# Substitutions in a minibinder against bacterial tRNA-specific adenosine deaminase

The target is a bacterial tRNA-specific adenosine deaminase.

Target sequence: MMLRAMTLARNASQRGEVPVGAVVYHGRTVVTEHANDREVTGDPTGHAELVAMREAGRARGAWRLSDCSLAVTLEPCAMCAGAIVNARIGRVFFGAHDPKAGACGSLWSIPADGRLNHRPPIVAGILAKTCGRQLTTFFARRRQERNASRDASTKLSPRISRNTTVA

Starting binder: SMREFARPLARMILEQMGLPAAELMPTPEVEAIIARARAQALQVELEDEELRWAYRMQVAERVIDRDVRRLKRRLQQ

Here is the predicted structure of the unmutated complex.
Amino acid sequence: MMLRAMTLARNASQRGEVPVGAVVYHGRTVVTEHANDREVTGDPTGHAELVAMREAGRARGAWRLSDCSLAVTLEPCAMCAGAIVNARIGRVFFGAHDPKAGACGSLWSIPADGRLNHRPPIVAGILAKTCGRQLTTFFARRRQERNASRDASTKLSPRISRNTTVA
Amino acid sequence: SMREFARPLARMILEQMGLPAAELMPTPEVEAIIARARAQALQVELEDEELRWAYRMQVAERVIDRDVRRLKRRLQQ
Repeated sequence: MMLRAMTLARNASQRGEVPVGAVVYHGRTVVTEHANDREVTGDPTGHAELVAMREAGRARGAWRLSDCSLAVTLEPCAMCAGAIVNARIGRVFFGAHDPKAGACGSLWSIPADGRLNHRPPIVAGILAKTCGRQLTTFFARRRQERNASRDASTKLSPRISRNTTVA
Repeated sequence: SMREFARPLARMILEQMGLPAAELMPTPEVEAIIARARAQALQVELEDEELRWAYRMQVAERVIDRDVRRLKRRLQQ
């Protein structure tokens, strides 16, 4: 399922979304799958795994997803880690760590917190390098586009030698 | 079918490293990378099917990443 999530992430990148993909599944059966869609939908909470879990509950007519696993290409943030606990997700696999916002081992370990009423197993680092390169490439490309746009704007120079010559 | 996981992973890694994946995928060198990755990944045995395939993918990624980096260095010389 992680390779499937990677494909979703790549497609999101082609649409200008941060390349994160998620699959909610039971056994070998995909229940739902999503990529990041915040730019497309204008939903500030439109993270891949949150949307996938919400739609899985809708599709099954039940909020409990305890027989499901989640595969996601990036370590869940605090919002999504809380959703994992609330949905009773049975197991989580994730790819790249998120040192700036990750809540499944980096900044926090929300699904492992003994004060909460559900603590699914978390399996980190599956295809971590491949997932990480996908993100690094996306942000590097976004930065390069921003620099090129700024450079084009500042190079509005009156180099006009062709316009001033009249035969 | 279920055992053809290494080929799409190899294509993805080649593309991520800026290599011409369509030209390289049919070459004997890349076929050998795929075969080694598959062989080493299949050595992972666990009762839990989800964990077994997750760790098989991790092993395959390690082999392909290493060998594609070596290939990239040779092509740059």

All structures and outcomes here come from comparing computed predictions, and none was measured.

## Trial 1: D48->W and L51->Y

Bearing D48->W and L51->Y, the binder is predicted to bind far less strongly than the starting design, which remains the reference. The binder's D48 forms a salt bridge with the target's R91, and L51 rests against the target's F93 and V123. The variant cannot be placed reliably, so its contacts are unknown. Lost charge pairing and added bulk are both plausible causes.

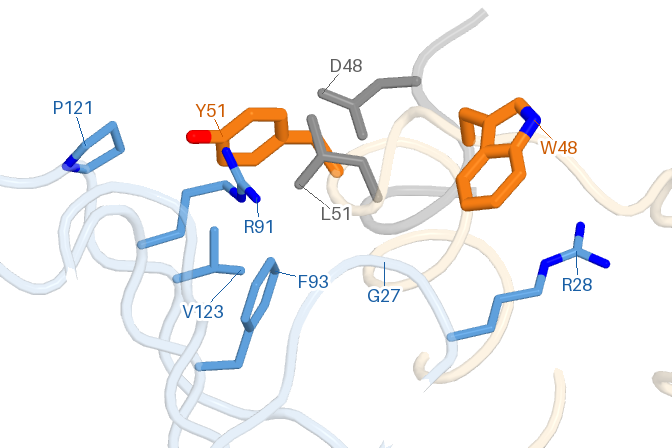
D48->W and L51->Y near the target's R28, R91, F93 and V123, with old side chains gray, new ones orange and target residues blue. In every panel, a dashed line is a polar contact in that particular model; the text goes by what most predictions agree on, which may be fewer bonds.

## Trial 2: I13->M and Y55->L

In the I13->M, Y55->L variant, the binder's predicted hold is weaker, and the reference stays. Position 13 only grazes the target either way. Y55 lies against the target's V123 and I126, whereas leucine hardly reaches I126, and the binder's L51 also loses the target's F93. The smaller side chain probably covers this hydrophobic patch less well.

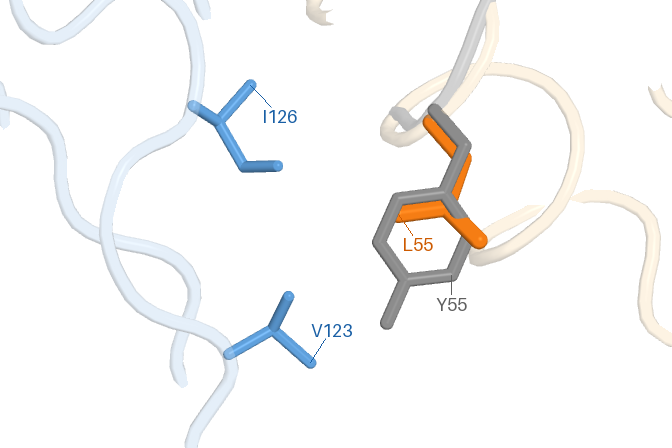
Y55->L beside the target's V123 and I126.

## Trial 3: M17->F and Q58->N

With M17->F and Q58->N, the binder is expected to bind more readily, and this becomes the reference. F17 settles against the target's R133, which methionine only brushed; aromatic rings often suit arginine's flat, charged end. The shorter N58 keeps a hydrogen bond to the backbone of the target's G125, adds one to that of L127, and contacts I126.

Either substitution could drive the gain, which comes despite lost salt bridges to the target's R91 (from E50) and K129 (from D65), and Y55's lost contact with V123.

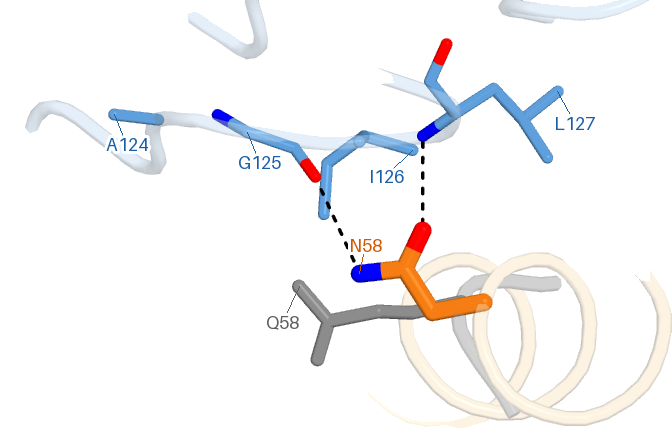
Q58->N alongside the target's G125, I126 and L127.

## Trial 4: P8->I and R11->P

If P8->I and R11->P are introduced, the prediction is severe impairment, so neither is kept. I8 gains contact with the target's L3, and position 11 has no steady partner before or after. Proline lacks a backbone NH and may distort the binder's first helix. That would fit Q16 losing hydrogen bonds to the target's T130 and R133, although it finds the R133 backbone instead.

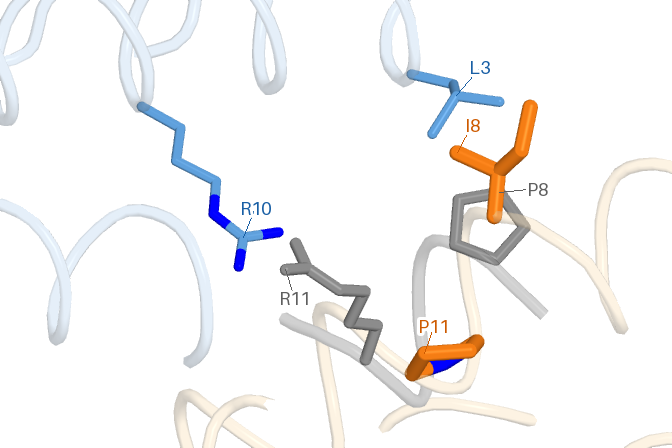
P8->I and R11->P with the target's L3 and R10.

## Trial 5: I13->E and Q16->H

The computed outcome of I13->E and Q16->H is a large loss of binding, and the reference stands. E13 gains a salt bridge with the target's R133. H16 still hydrogen-bonds to R133 but gives up glutamine's packing and backbone hydrogen bond at the target's T130. The rigid ring may be unable to serve both residues, or a charge may suit position 13 poorly.

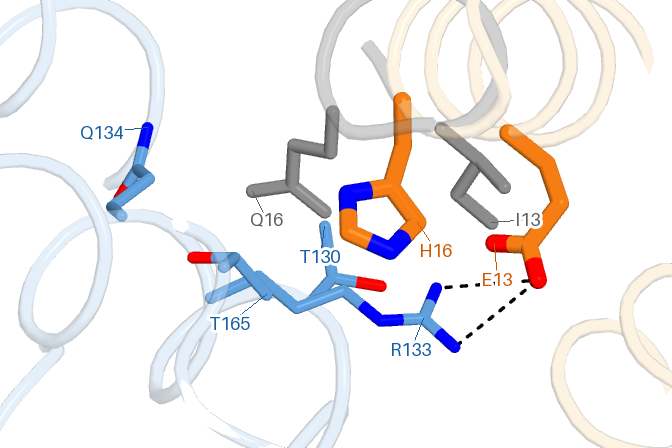
I13->E and Q16->H near the target's T130, R133 and Q134.

## Trial 6: E49->Y and E50->F

E49->Y with E50->F appears highly detrimental to predicted binding and is discarded. In the reference, E49 pairs with the target's R28, while E50 hydrogen-bonds to the target's Y25 and S69 and lies against Y25 and F93. No dependable binding arrangement emerges for the variant. Removing both acids beside the target's arginines is a likely cost.

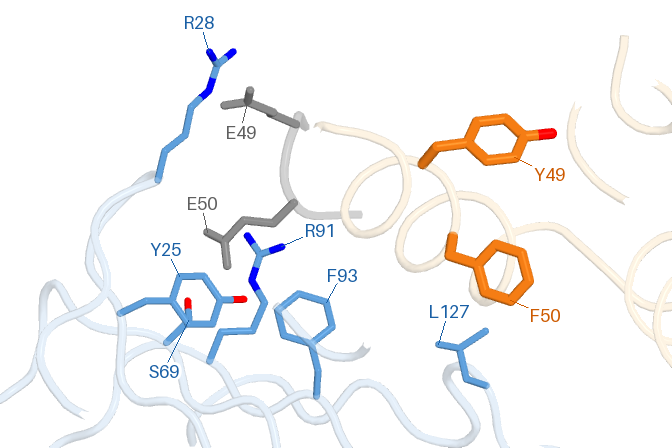
E49->Y and E50->F, laid onto the reference pose, with the target's Y25, R28, S69, R91 and F93.

## Trial 7: L9->M and E15->I

Bearing L9->M and E15->I, the binder is modelled as binding much less strongly, so the reference is retained. L9 spans the target's L3 and L127, but methionine touches only L3. Isoleucine cannot keep E15's salt bridge with the target's R10. The binder's Q16 also loses its hydrogen bonds to the target's T130 and R133, suggesting that the first helix sits differently.

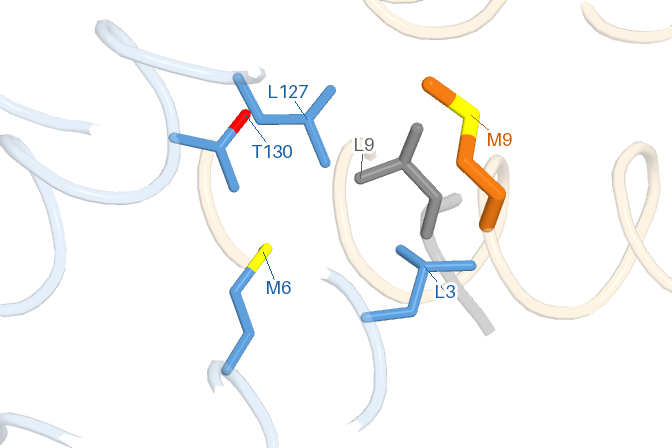
L9->M among the target's L3, M6, L127 and T130.

## Trial 8: D48->Y and E61->Q

In the D48->Y, E61->Q variant, the predicted hold is far weaker, and both are dropped. D48's salt bridge to the target's R91 is no longer possible. E61 normally hydrogen-bonds to the target's T130 and the backbone of K129 and T130. A carboxylate accepts hydrogen bonds through both oxygens, and glutamine replaces one with a donor. That may matter, but the variant's placement is too uncertain to tell.

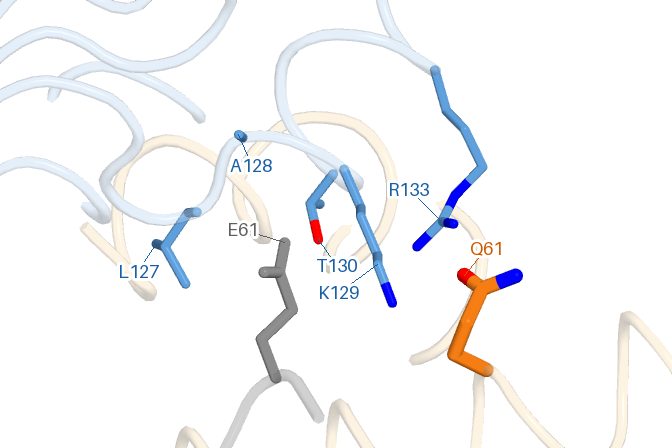
E61->Q, laid onto the reference pose, beside the target's L127, K129 and T130.

## Trial 9: R11->H and E15->D

With R11->H and E15->D, the binder is expected to bind about as before, and the reference stays. Position 11 still has no steady partner, and the shorter D15 loses the salt bridge to the target's R10. That bridge therefore seems dispensable, which casts more suspicion on L9->M in trial 7.

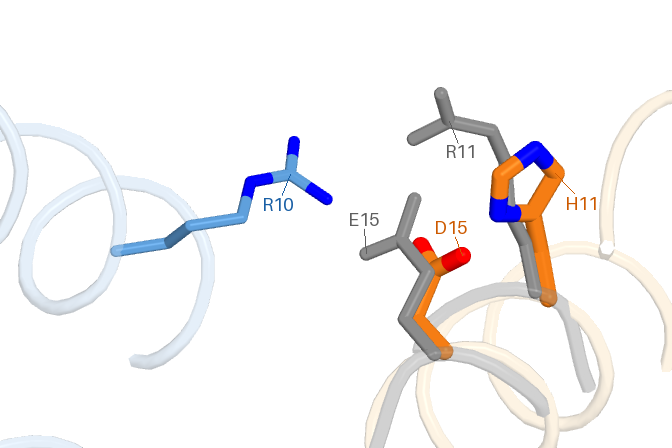
R11->H and E15->D with the target's R10.

## Trial 10: E49->Q and E50->M

If E49->Q and E50->M are introduced, the computed verdict is major impairment, and neither is adopted. Glutamine cannot form E49's salt bridge with the target's R28, and methionine is a poor substitute for E50's hydrogen bonds to the target's Y25 and S69. Again no reliable pose emerges. These replacements are close to glutamate in size, so charge and polarity probably matter more than bulk.

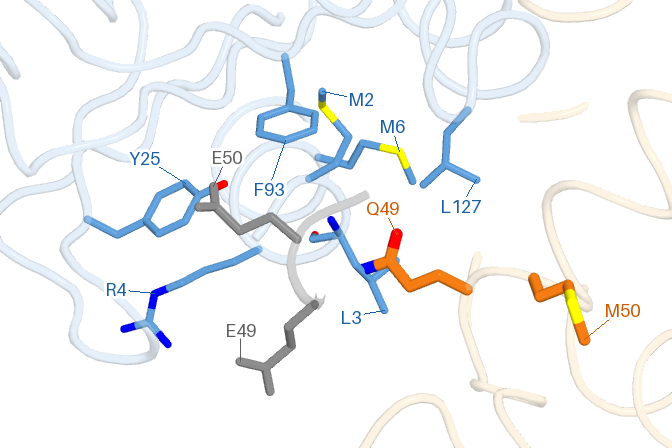
E49->Q and E50->M, laid onto the reference pose, with the target's M2, L3, Y25, F93 and L127.

## Trial 11: F5->D and P26->E

The predicted outcome of F5->D and P26->E is a gain in binding, making this the new reference. D5 rests against the target's L3, which phenylalanine only skimmed, while position 26 has no steady contact either way. Elsewhere, the binder's W53 gains the target's M2 and Y55 regains V123. Aspartate is no natural partner for leucine, so the benefit may be indirect, perhaps through its favorable charge near the start of a helix.

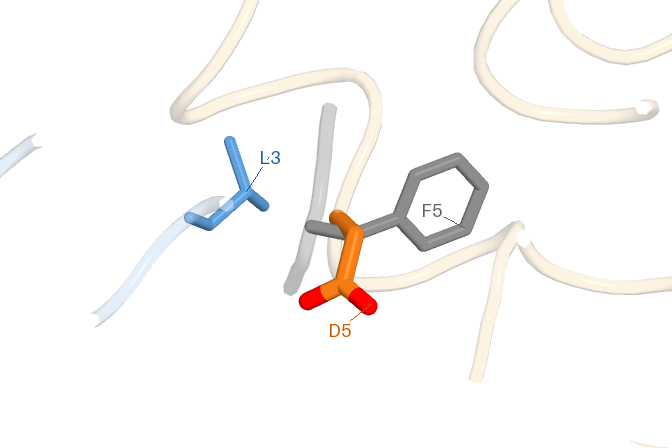
F5->D next to the target's L3.

## Trial 12: L46->D and R69->A

L46->D with R69->A appears inconsequential for predicted binding and is not carried forward. Position 46, in a binder loop, makes no steady contact before or after. Alanine removes a positive charge close to the target's R133, but F17 loses R133 and Y55 loses V123. Any repulsion is either minor or its relief is offset.

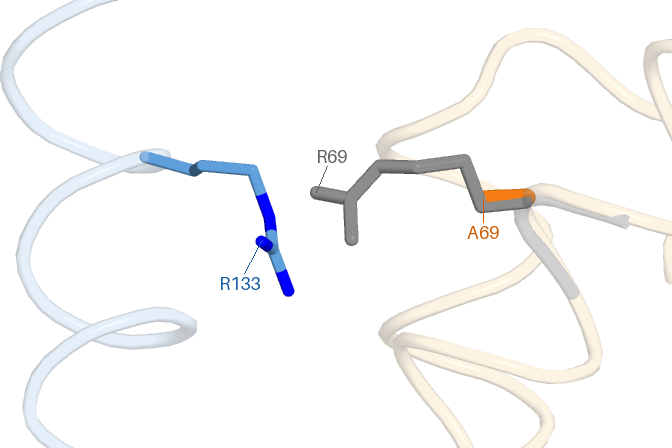
R69->A near the target's R133.

## Trial 13: D5->Y and F17->I

Bearing D5->Y and F17->I, the binder is predicted to bind less strongly, so the reference holds. Y5 still touches the target's L3, but isoleucine loses F17's contact with the target's R133, and W53 loses M2. Both positions changed in earlier gains, and either could explain this decline.

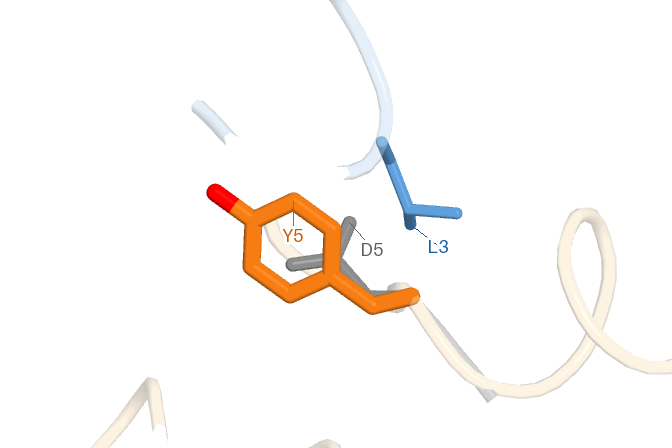
D5->Y next to the target's L3.

## Trial 14: D48->Q and E61->W

In the D48->Q, E61->W variant, the modelled hold is much weaker, and the pair is rejected. Q48 only brushes the target's R91, with no salt bridge. W61 still lies against the target's L127 and K129 and hydrogen-bonds to T130, but loses the backbone hydrogen bonds. The binder's Q16 also loses its hydrogen bond to R133. Retained packing apparently cannot replace these polar links.

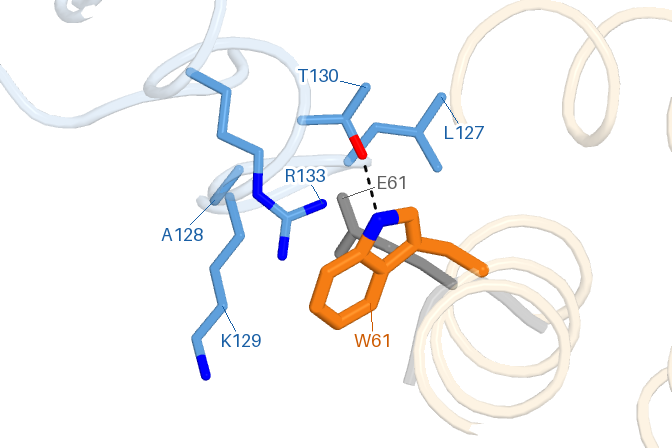
E61->W beside the target's L127, K129, T130 and R133.

## Trial 15: F17->L and R69->Y

With F17->L and R69->Y, the binder is expected to bind much as before, leaving the reference in place. Leucine keeps the contact with the target's R133, so a ring seems unnecessary at position 17. Y69 has no steady partner, and D65 regains the target's K129. Removing R69's charge again brings no clear benefit.

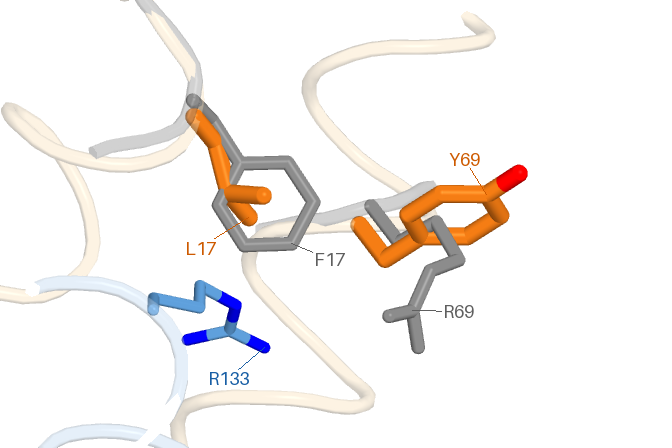
F17->L and R69->Y around the target's R133.

## Trial 16: D5->I and M57->I

If D5->I and M57->I are introduced, the prediction is marked impairment, and neither is kept. I5 still contacts the target's L3. M57 reaches both L3 and L127 on the target, whereas the shorter, branched isoleucine reaches only L127. W53 and Y55 also lose the target's M2 and V123, respectively. Reduced reach may contribute, as may losing D5.

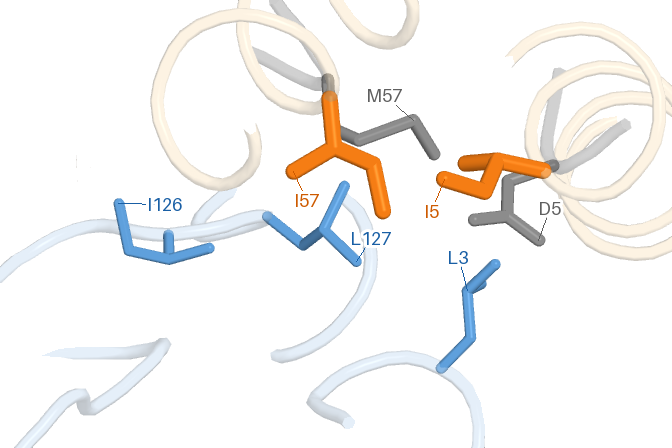
D5->I and M57->I with the target's L3, I126 and L127.

## Trial 17: M57->E and D65->E

The computed outcome of M57->E and D65->E is no real change in binding, and the reference stays. E57 keeps the target's L127 and hydrogen-bonds to the backbone of L3, while E65 preserves the salt bridge to the target's R133. Reach may thus matter more than hydrophobicity at position 57. The M2 and V123 contacts vanish here too, so they hardly explain trial 16.

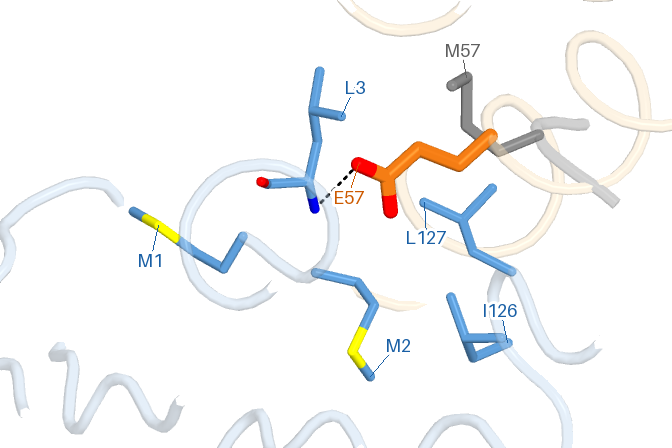
M57->E with the target's M2, L3 and L127.

## Trial 18: L9->W and E61->V

L9->W with E61->V appears strongly detrimental to predicted binding and is discarded. Tryptophan may crowd L9's place against the target's L3 and L127, and valine's side chain cannot make E61's hydrogen bonds at the target's K129 and T130. The variant has no trustworthy pose, so both explanations remain tentative.

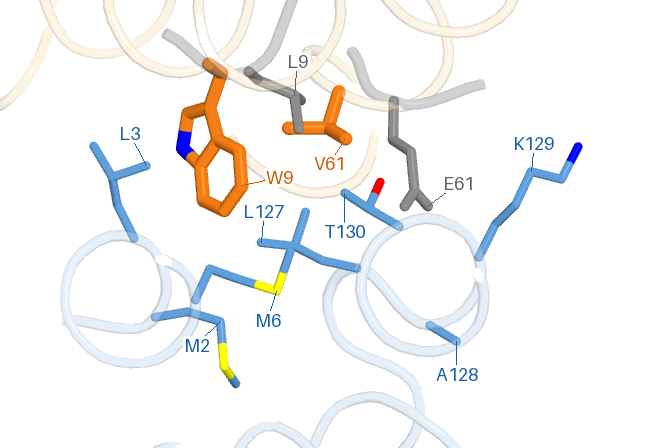
L9->W and E61->V, laid onto the reference pose, among the target's L3, M6, L127, K129 and T130.

## The resulting design

The best design comes from trial 11 and carries F5->D, M17->F, P26->E and Q58->N. It is predicted to bind far better than the starting design, with a confidently modelled interface.

Final binder: SMREDARPLARMILEQFGLPAAELMETPEVEAIIARARAQALQVELEDEELRWAYRMNVAERVIDRDVRRLKRRLQQ

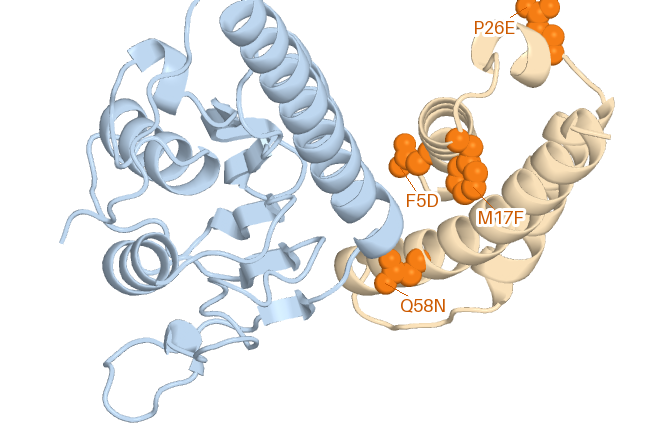
The final complex, with the target pale blue, the binder pale orange and side chains that differ from the start as orange spheres.

## What this target wants

Substitutions came in pairs, so individual preferences are inferences. The predictions favor acids at binder positions 48 to 50, facing the target's R91, R28 and Y25. They also favor a hydrophobic core of L9, L51, A54 and Y55 over the target's L3, F93, V123, I126 and L127, with a long side chain at 57, either methionine or glutamate.

Along the target's G125 to T130, they favor backbone hydrogen bonds from the binder's N58, E61 and Q16. Phenylalanine or leucine at binder position 17 suits the target's R133, and aspartate is favored at 5, while 15, 46 and 69 seem to have some latitude.

The predictions argue against neutralizing the binder's acidic cluster or E61, replacing L9 or Q16, shrinking Y55, or putting proline at position 11.